# Reading a nanobody interface on a HEAT repeat protein

The target is a HEAT repeat domain-containing protein from Algoriphagus, possibly a single domain of it. Its site is largely helical, with aromatic side chains such as Tyr61 and Phe120 and charged ones such as Lys119 and Arg123.

Target sequence: MAKSNSNTAAQDFDAQELLAFLRQDELDYPAGAKKFGKTSLPFLAELVQGSNENLSIKAAYLVGYIDDEAGNDILQMAAEKGSAPVRIAAAFGAQKRSAKAAESILSKSLDDTDPSVIKFALRSASAMKLEKTFRTKIDKLSKTFHNDEIKADALNVIKKMK

The binder is a 121-residue nanobody, and numbering is sequential along each chain, not by an antibody scheme.

Starting binder: QVQLVESGGGLVQAGDSLRLSCAASGLTSSDYIMGWFRQAPGREREFVASIFWDDGSTYGTDSVKGRFAISRDNAKNTMYLQMNSLKPEDTAVYYCAAKEGDNPPFQFPYWGQGTQVTVSS

Predicted structure:
Amino acid sequence: MAKSNSNTAAQDFDAQELLAFLRQDELDYPAGAKKFGKTSLPFLAELVQGSNENLSIKAAYLVGYIDDEAGNDILQMAAEKGSAPVRIAAAFGAQKRSAKAAESILSKSLDDTDPSVIKFALRSASAMKLEKTFRTKIDKLSKTFHNDEIKADALNVIKKMK
Amino acid sequence: QVQLVESGGGLVQAGDSLRLSCAASGLTSSDYIMGWFRQAPGREREFVASIFWDDGSTYGTDSVKGRFAISRDNAKNTMYLQMNSLKPEDTAVYYCAAKEGDNPPFQFPYWGQGTQVTVSS
Repeated sequence: MAKSNSNTAAQDFDAQELLAFLRQDELDYPAGAKKFGKTSLPFLAELVQGSNENLSIKAAYLVGYIDDEAGNDILQMAAEKGSAPVRIAAAFGAQKRSAKAAESILSKSLDDTDPSVIKFALRSASAMKLEKTFRTKIDKLSKTFHNDEIKADALNVIKKMK
Repeated sequence: QVQLVESGGGLVQAGDSLRLSCAASGLTSSDYIMGWFRQAPGREREFVASIFWDDGSTYGTDSVKGRFAISRDNAKNTMYLQMNSLKPEDTAVYYCAAKEGDNPPFQFPYWGQGTQVTVSS
């Protein structure tokens, strides 16, 4: 199978055009997801794991908007192995997925040590109405996490469950 | 007609402290995020720090970790950036930015005009 170098058919994505999109200061992620689609996911997965931090972060956000199950695996990997900003993108992107995929991704994000990752994981869990699903993890955060602001955030989520 | 107005910039010596302010108006939602960015001459604009307005939680870049602190005053709709142990490399125009809920954390549609910070050696 030939490597993509912008001579692909209309069903494939243009790698140079995708990189140009990702290098913009302001990205229209829904439009990018529609334009590049699921065929870009293998390339985006490589960027998420790559050495260019700016591209890794933006690629992880774009994966969140692409409606395909392969995107779920990429966000799972980002939540587990990414830098803190990439892990934040995975936690945020979870709210764009199915409830089942979001549950899997956020299970890892809620066990993170970085307060910002936890912050976005809690926000995504609330957006997806998964608070009760994560009751045990959120209760643990409210009592034992090292950051007082996160403990307060978690406690507020618990209070809203009633 | 969101408006963000920065102030507090100026010329200081290395090692000095400076506090920037950003007064916000026109934001009616309680779930917005505000942030600071900076841009040195000939360089790309760089994210510095952000704050969630609803609960005051913050996120900041590693490059200023331990030296800069972001905070807010809800009553005045004002965000602050406390900059300590300033270095010549902190010289830049500092921009206030704001965003609402669904945008990714580092993409802000509303911007101020900037305030110049110059740190001499």

All structures and effects on binding here are computed, not measured. Each mutant is built on, and compared with, the best design so far, called the incumbent.

## CDR2 beside the target's basic residues

Binder Phe52 packs against target Lys119, Phe120 and Arg123. Is the F52P mutant worse at binding than the starting design?

Prediction: Yes, worse. No reliable binding arrangement emerges. Proline removes the aromatic ring and restricts the backbone, and either could unsettle this contact.

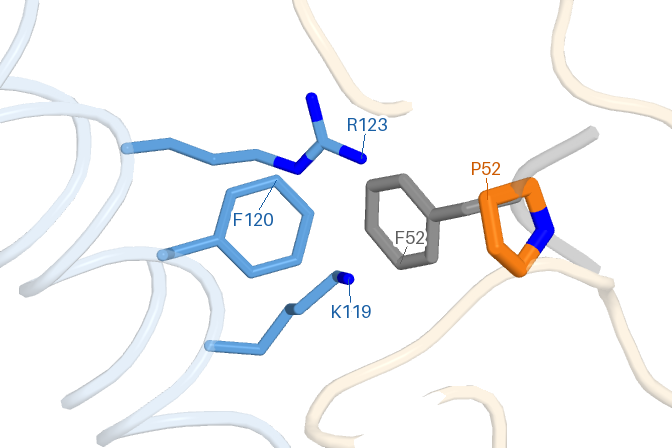
F52P near target Lys119, Phe120 and Arg123, with the old side chain gray, the new one orange and target residues blue. Throughout, dashed lines are the polar contacts of just the one model drawn; the text follows the consensus of the predictions, so the two can differ.

Binder Asp54 forms a salt bridge with target Arg123. Should D54E be considered a downgrade?

Prediction: Yes, a downgrade, and the model cannot place the binder with confidence. The charge is unchanged, so glutamate's extra length may fit poorly here.

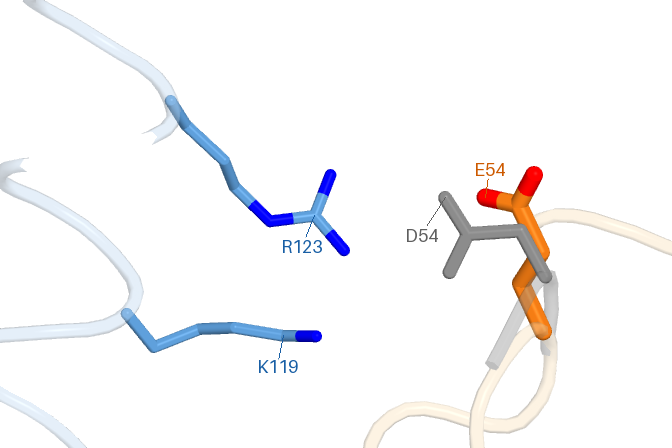
D54E beside target Lys119 and Arg123.

## CDR3 and the aromatic surface

In the binder, Asn103 grazes target Phe92, and Phe106 grazes target Tyr61. Are N103G and F106D together likely to reinforce the interaction?

Prediction: Yes, likely reinforced. Asp106 hydrogen-bonds to target Tyr29 and packs against Tyr29 and Tyr61, while Gly103 only brushes Tyr65 and Phe92. Binder Pro104 now reaches Phe92, Gln107 rests on Tyr29, and Trp111 hydrogen-bonds to target Glu26. A flexible glycine and a new polar anchor may seat the loop better, though their contributions cannot be separated. This mutant becomes the incumbent.

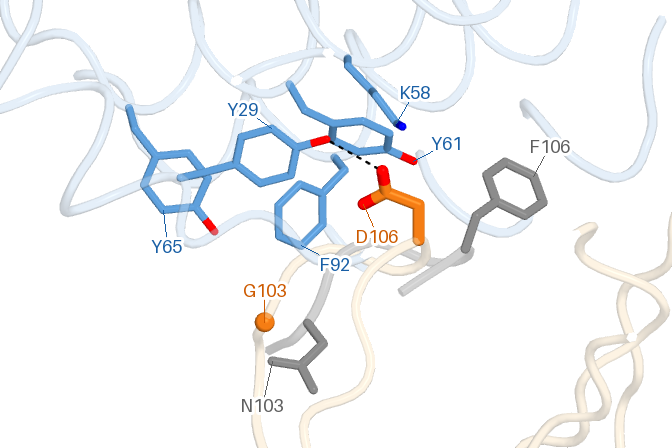
N103G and F106D among target Tyr29, Lys58, Tyr61, Tyr65 and Phe92.

Binder Pro105 lies against target Tyr61, Phe92 and Phe120. Would P105F make a stronger or a weaker candidate?

Prediction: Neither; it seems equivalent. Phe105 packs against target Ile88, Phe92 and Phe120, and its backbone hydrogen-bonds to Tyr61. Binder Glu44 also gains a hydrogen bond to target Asn54. This greasy patch apparently accepts either nonpolar ring, and the incumbent keeps proline.

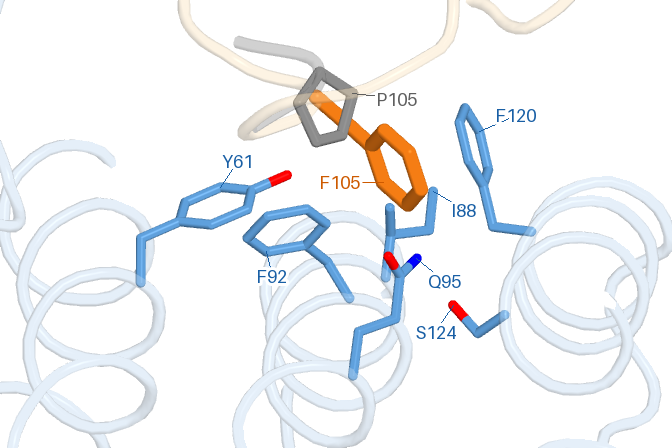
P105F with target Tyr61, Ile88, Phe92 and Phe120.

Binder Pro104 packs against target Tyr29, Tyr61 and Phe92, and binder Asp106 contacts both tyrosines, hydrogen-bonding to Tyr29. Suppose P104L and D106G were present. Would binding be poorer?

Prediction: Yes, much poorer, with no dependable docking. Losing proline's rigidity and aspartate's hydrogen bond could each loosen the loop, so neither replacement takes the blame alone.

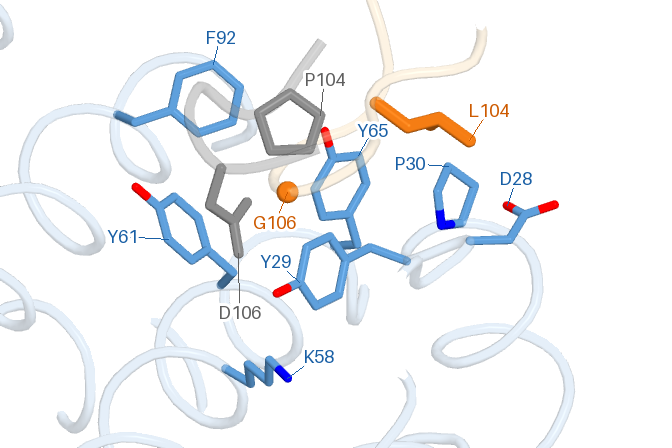
P104L and D106G overlaid near target Tyr29, Tyr61, Tyr65 and Phe92.

## Across CDR2 and CDR3

Binder Ser57 hydrogen-bonds to target Lys119, while binder Pro105 sits against Tyr61, Phe92 and Phe120. Does combining S57G with P105R improve binding?

Prediction: No, it is a large regression, and the binder's position becomes uncertain. Glycine gives up a hydroxyl and arginine brings charge to a nonpolar patch; either might be responsible.

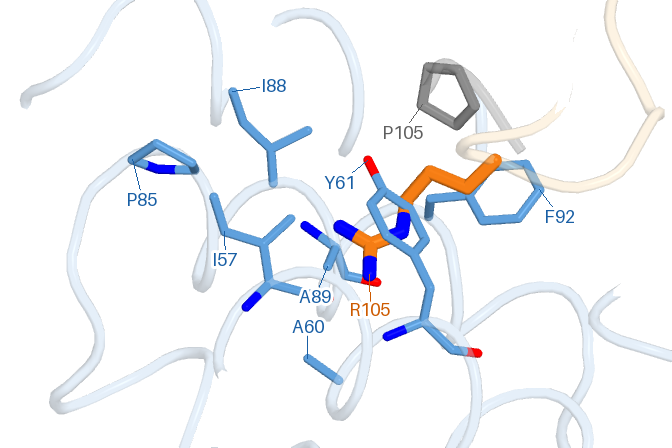
P105R, from the double mutant, overlaid near target Tyr61, Ile88 and Phe92.

Binder Phe108 makes only glancing contact with target Glu26, whereas Pro105 meets the target's aromatic cluster. Is a mutant with P105S and F108H worse than the incumbent?

Prediction: Yes, far worse, without a trustworthy complex. Small, polar serine probably covers the aromatics poorly, but histidine could also disturb the loop's own packing.

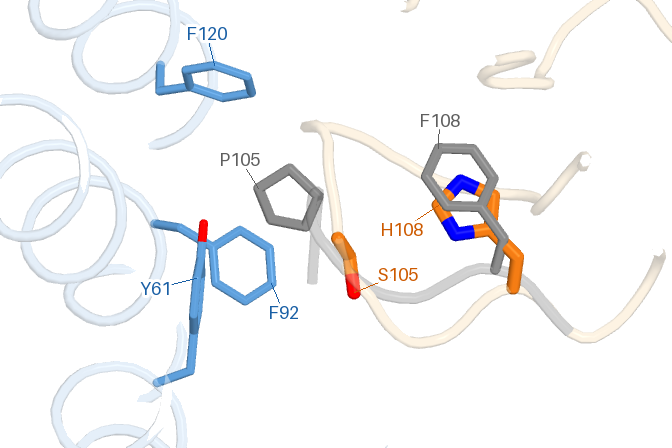
The P105S and F108H mutant overlaid near target Tyr61, Phe92 and Phe120.

Binder Phe52 still rests on target Lys119, Phe120 and Arg123. Should F52A count as a downgrade?

Prediction: Yes, a downgrade, with no well-defined docking. Alanine lacks proline's backbone restrictions, so the missing ring is the simpler explanation for both results.

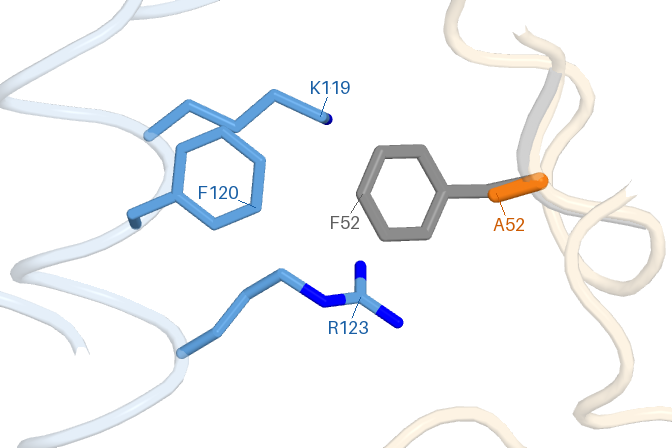
F52A overlaid near target Lys119, Phe120 and Arg123.

Binder Asp102 is just within reach of target Phe92 and Lys96. Is D102F likely to reinforce the interaction?

Prediction: No, likely undermined, and severely. The model settles on no clear arrangement. Such light contacts do not explain the loss; aspartate may support the loop's shape or complement the nearby lysine.

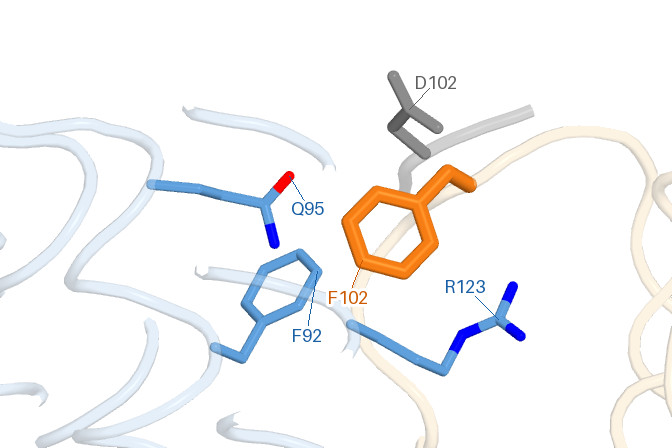
D102F near target Phe92, Gln95 and Arg123.

At that same binder aspartate, on the fringe of target Phe92 and Lys96, would D102Y give a stronger or a weaker candidate?

Prediction: Much weaker, it seems, again with uncertain placement. Adding a hydroxyl does not rescue the ring, suggesting that aromatic bulk or the lost charge is the problem.

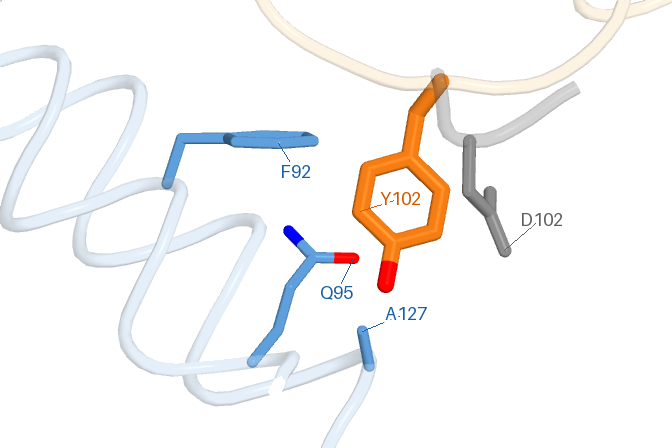
D102Y overlaid near target Phe92, Gln95 and Ala127.

In the incumbent, Tyr59 packs against target Ile88, Ser116 and Phe120, and Phe52 against Lys119, Phe120 and Arg123. Suppose F52V and Y59P were present. Would this be a poorer binder?

Prediction: Yes, a poorer one, with no convincing fit. Both rings flanking target Phe120 are gone, and proline may distort the binder's strand. These effects cannot be disentangled.

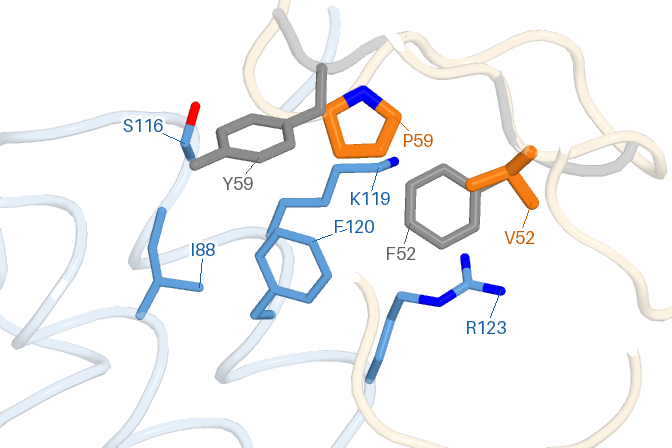
F52V and Y59P overlaid near target Ile88, Ser116, Lys119, Phe120 and Arg123.

Binder Phe52 touches target Phe120 along with Lys119 and Arg123. Does F52R represent an improvement?

Prediction: No, a steep regression that leaves the docking unresolved. Every replacement tried here removes the ring, and arginine probably adds repulsion from the two basic target residues.

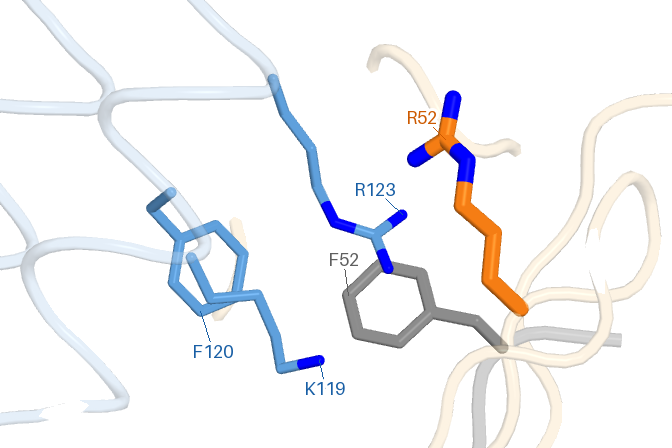
F52R facing target Lys119, Phe120 and Arg123.

Binder Pro105 nestles among target Tyr61, Phe92 and Phe120. Is P105R by itself worse than the incumbent?

Prediction: Yes, far worse, and no credible complex forms. Arginine alone is therefore enough for a loss like that seen alongside S57G. Since phenylalanine is tolerated, buried charge is a likelier cause than bulk.

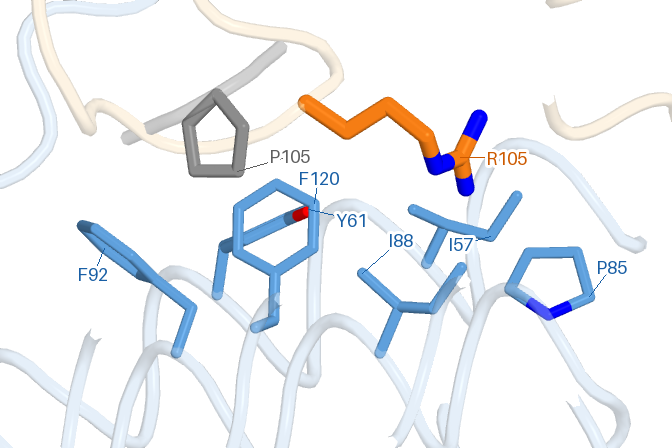
P105R among target Ile57, Tyr61, Pro85, Ile88, Phe92 and Phe120.

## The edges of CDR1 and CDR3

Neither Asp31 nor Glu100 of the binder touches the target consistently. Should D31N with E100S be considered a downgrade?

Prediction: Yes, a downgrade. The new residues make no lasting contact either, and binder Trp111 loses its hydrogen bond to target Glu26. The cause looks indirect, perhaps a change in loop shape or the removal of negative charge.

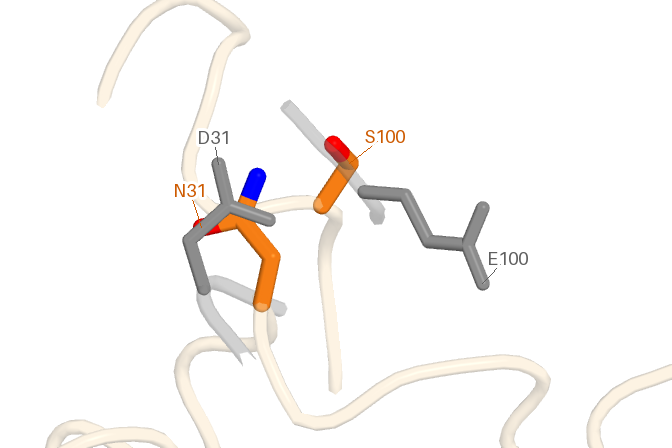
D31N and E100S, with no target residue close enough to draw.

Binder Gly103 skims target Tyr65 and Phe92. Is G103Y likely to reinforce the interaction?

Prediction: No, likely undermined, and the binder is no longer placed reliably. The turn may lack room for a ring, or may depend on glycine's backbone freedom.

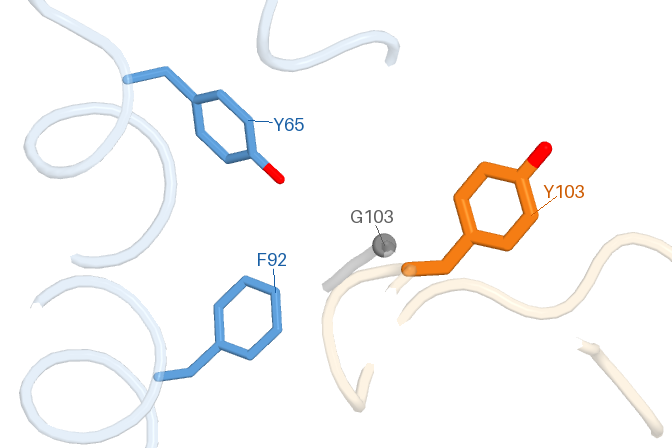
G103Y beside target Tyr65 and Phe92.

## CDR2 and its surroundings

Binder Ser57 makes a hydrogen bond to target Lys119. Would S57I yield a stronger or a weaker candidate?

Prediction: Much stronger, it seems. Ile57 packs against target Pro115, Ser116, Glu149 and Ile150, and the binder shifts. Its Asp54 loses the salt bridge to target Arg123, but its framework joins in: Glu44 rests on target Arg23 and hydrogen-bonds to Asn54, and Arg45 meets Asp25. Filling a partly nonpolar niche, together with this broader footprint, probably outweighs the lost polar bonds. S57I joins N103G and F106D in the incumbent.

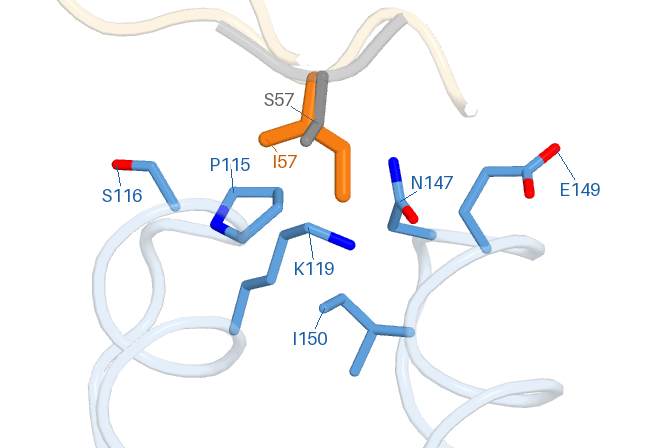
S57I, with the two designs superimposed, near target Pro115, Ser116, Lys119, Glu149 and Ile150.

Binder Ile33 brushes target Phe120, and binder Tyr59 packs against Ile88, Ser116 and Phe120. Suppose I33A and Y59F were present. Would binding be poorer?

Prediction: Yes, far poorer. Ala33 has no steady contact, and the binder shifts so that Phe59 lies against target Ser116, Lys119, Phe120 and Arg123. Binder Asp54 and Asp55 form salt bridges with Arg123, and the Thr58 backbone hydrogen-bonds to Lys119, but Glu44 and Arg45 lose their target contacts. Either replacement could cause the shift, and the added bridges apparently do not compensate.

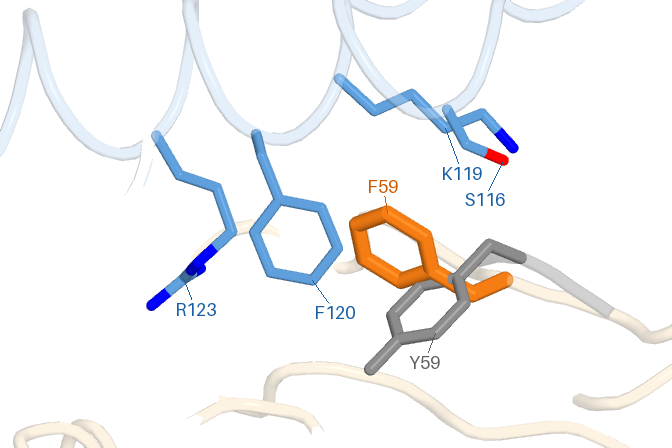
Y59F, from the superimposed double mutant, near target Ser116, Lys119, Phe120 and Arg123.

Binder Ile57 is tucked against target Pro115, Ser116, Glu149 and Ile150. Does I57Q improve binding?

Prediction: No, it is a large regression. Gln57 only grazes target Pro115, Ser116, Lys119, Asn147 and Glu149, and misses Ile150. Binder Glu44 gains a salt bridge to target Arg23, and the Thr58 backbone a hydrogen bond to Ser116, without making up the loss. With both serine and glutamine trailing isoleucine, this niche seems to reward nonpolar packing.

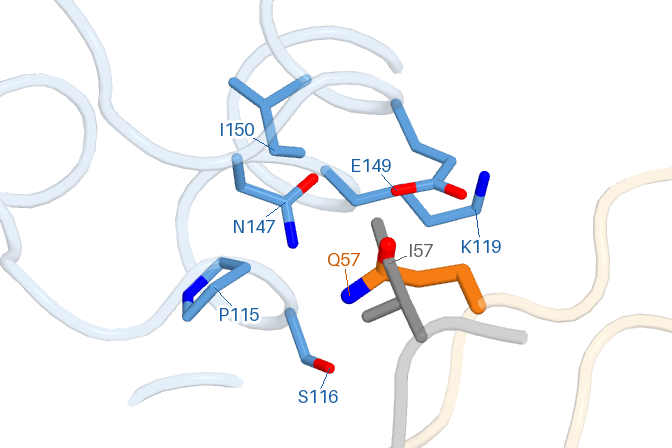
I57Q near target Pro115, Ser116, Lys119, Asn147, Glu149 and Ile150.

## What this target wants from a binder

The best design overall carries S57I, N103G and F106D. It is predicted to bind far better than the starting nanobody, with a confidently modelled interface.

Final binder: QVQLVESGGGLVQAGDSLRLSCAASGLTSSDYIMGWFRQAPGREREFVASIFWDDGITYGTDSVKGRFAISRDNAKNTMYLQMNSLKPEDTAVYYCAAKEGDGPPDQFPYWGQGTQVTVSS

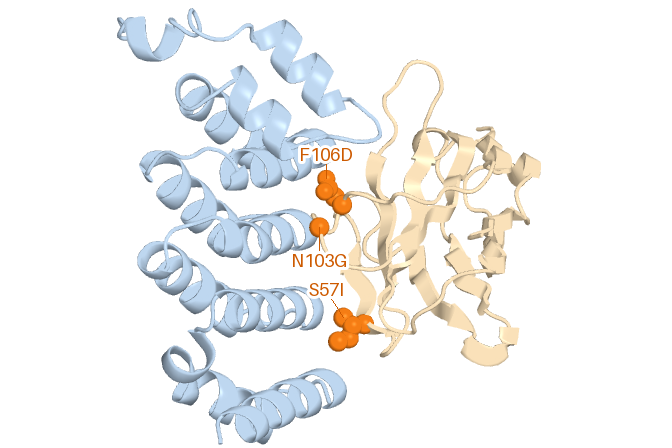
The whole final complex, with the target pale blue, the binder pale orange and the side chains that differ from the start as orange spheres.

The predictions favor nonpolar packing at the core. In the binder's CDR2, that means isoleucine at 57 against target Pro115 and Ile150, and phenylalanine at 52 against Lys119, Phe120 and Arg123. Tyr59 is worth keeping, although it is never replaced alone.

In CDR3, they favor Pro104 and a nonpolar ring at 105, proline or phenylalanine, against the target's aromatic surface around Tyr61 and Phe92. Gly103 and Asp106 help as a pair, with the aspartate hydrogen-bonding to target Tyr29.

Polar contacts surround this core in the final model. Binder Gln107 hydrogen-bonds to the backbone of target Leu27, Trp111 to Glu26, and Glu44 to Asn54. Binder Asp31, Arg45 and Asp55 form salt bridges with target Arg123, Asp25 and Lys119, respectively.

The predictions argue against arginine at binder positions 52 and 105, small residues at 52, polar ones at 57, aromatic bulk at 102 or 103, and lengthening Asp54 to glutamate. They also favor caution with residues that hardly touch the target, and preserving close packing even when a replacement offers an extra salt bridge.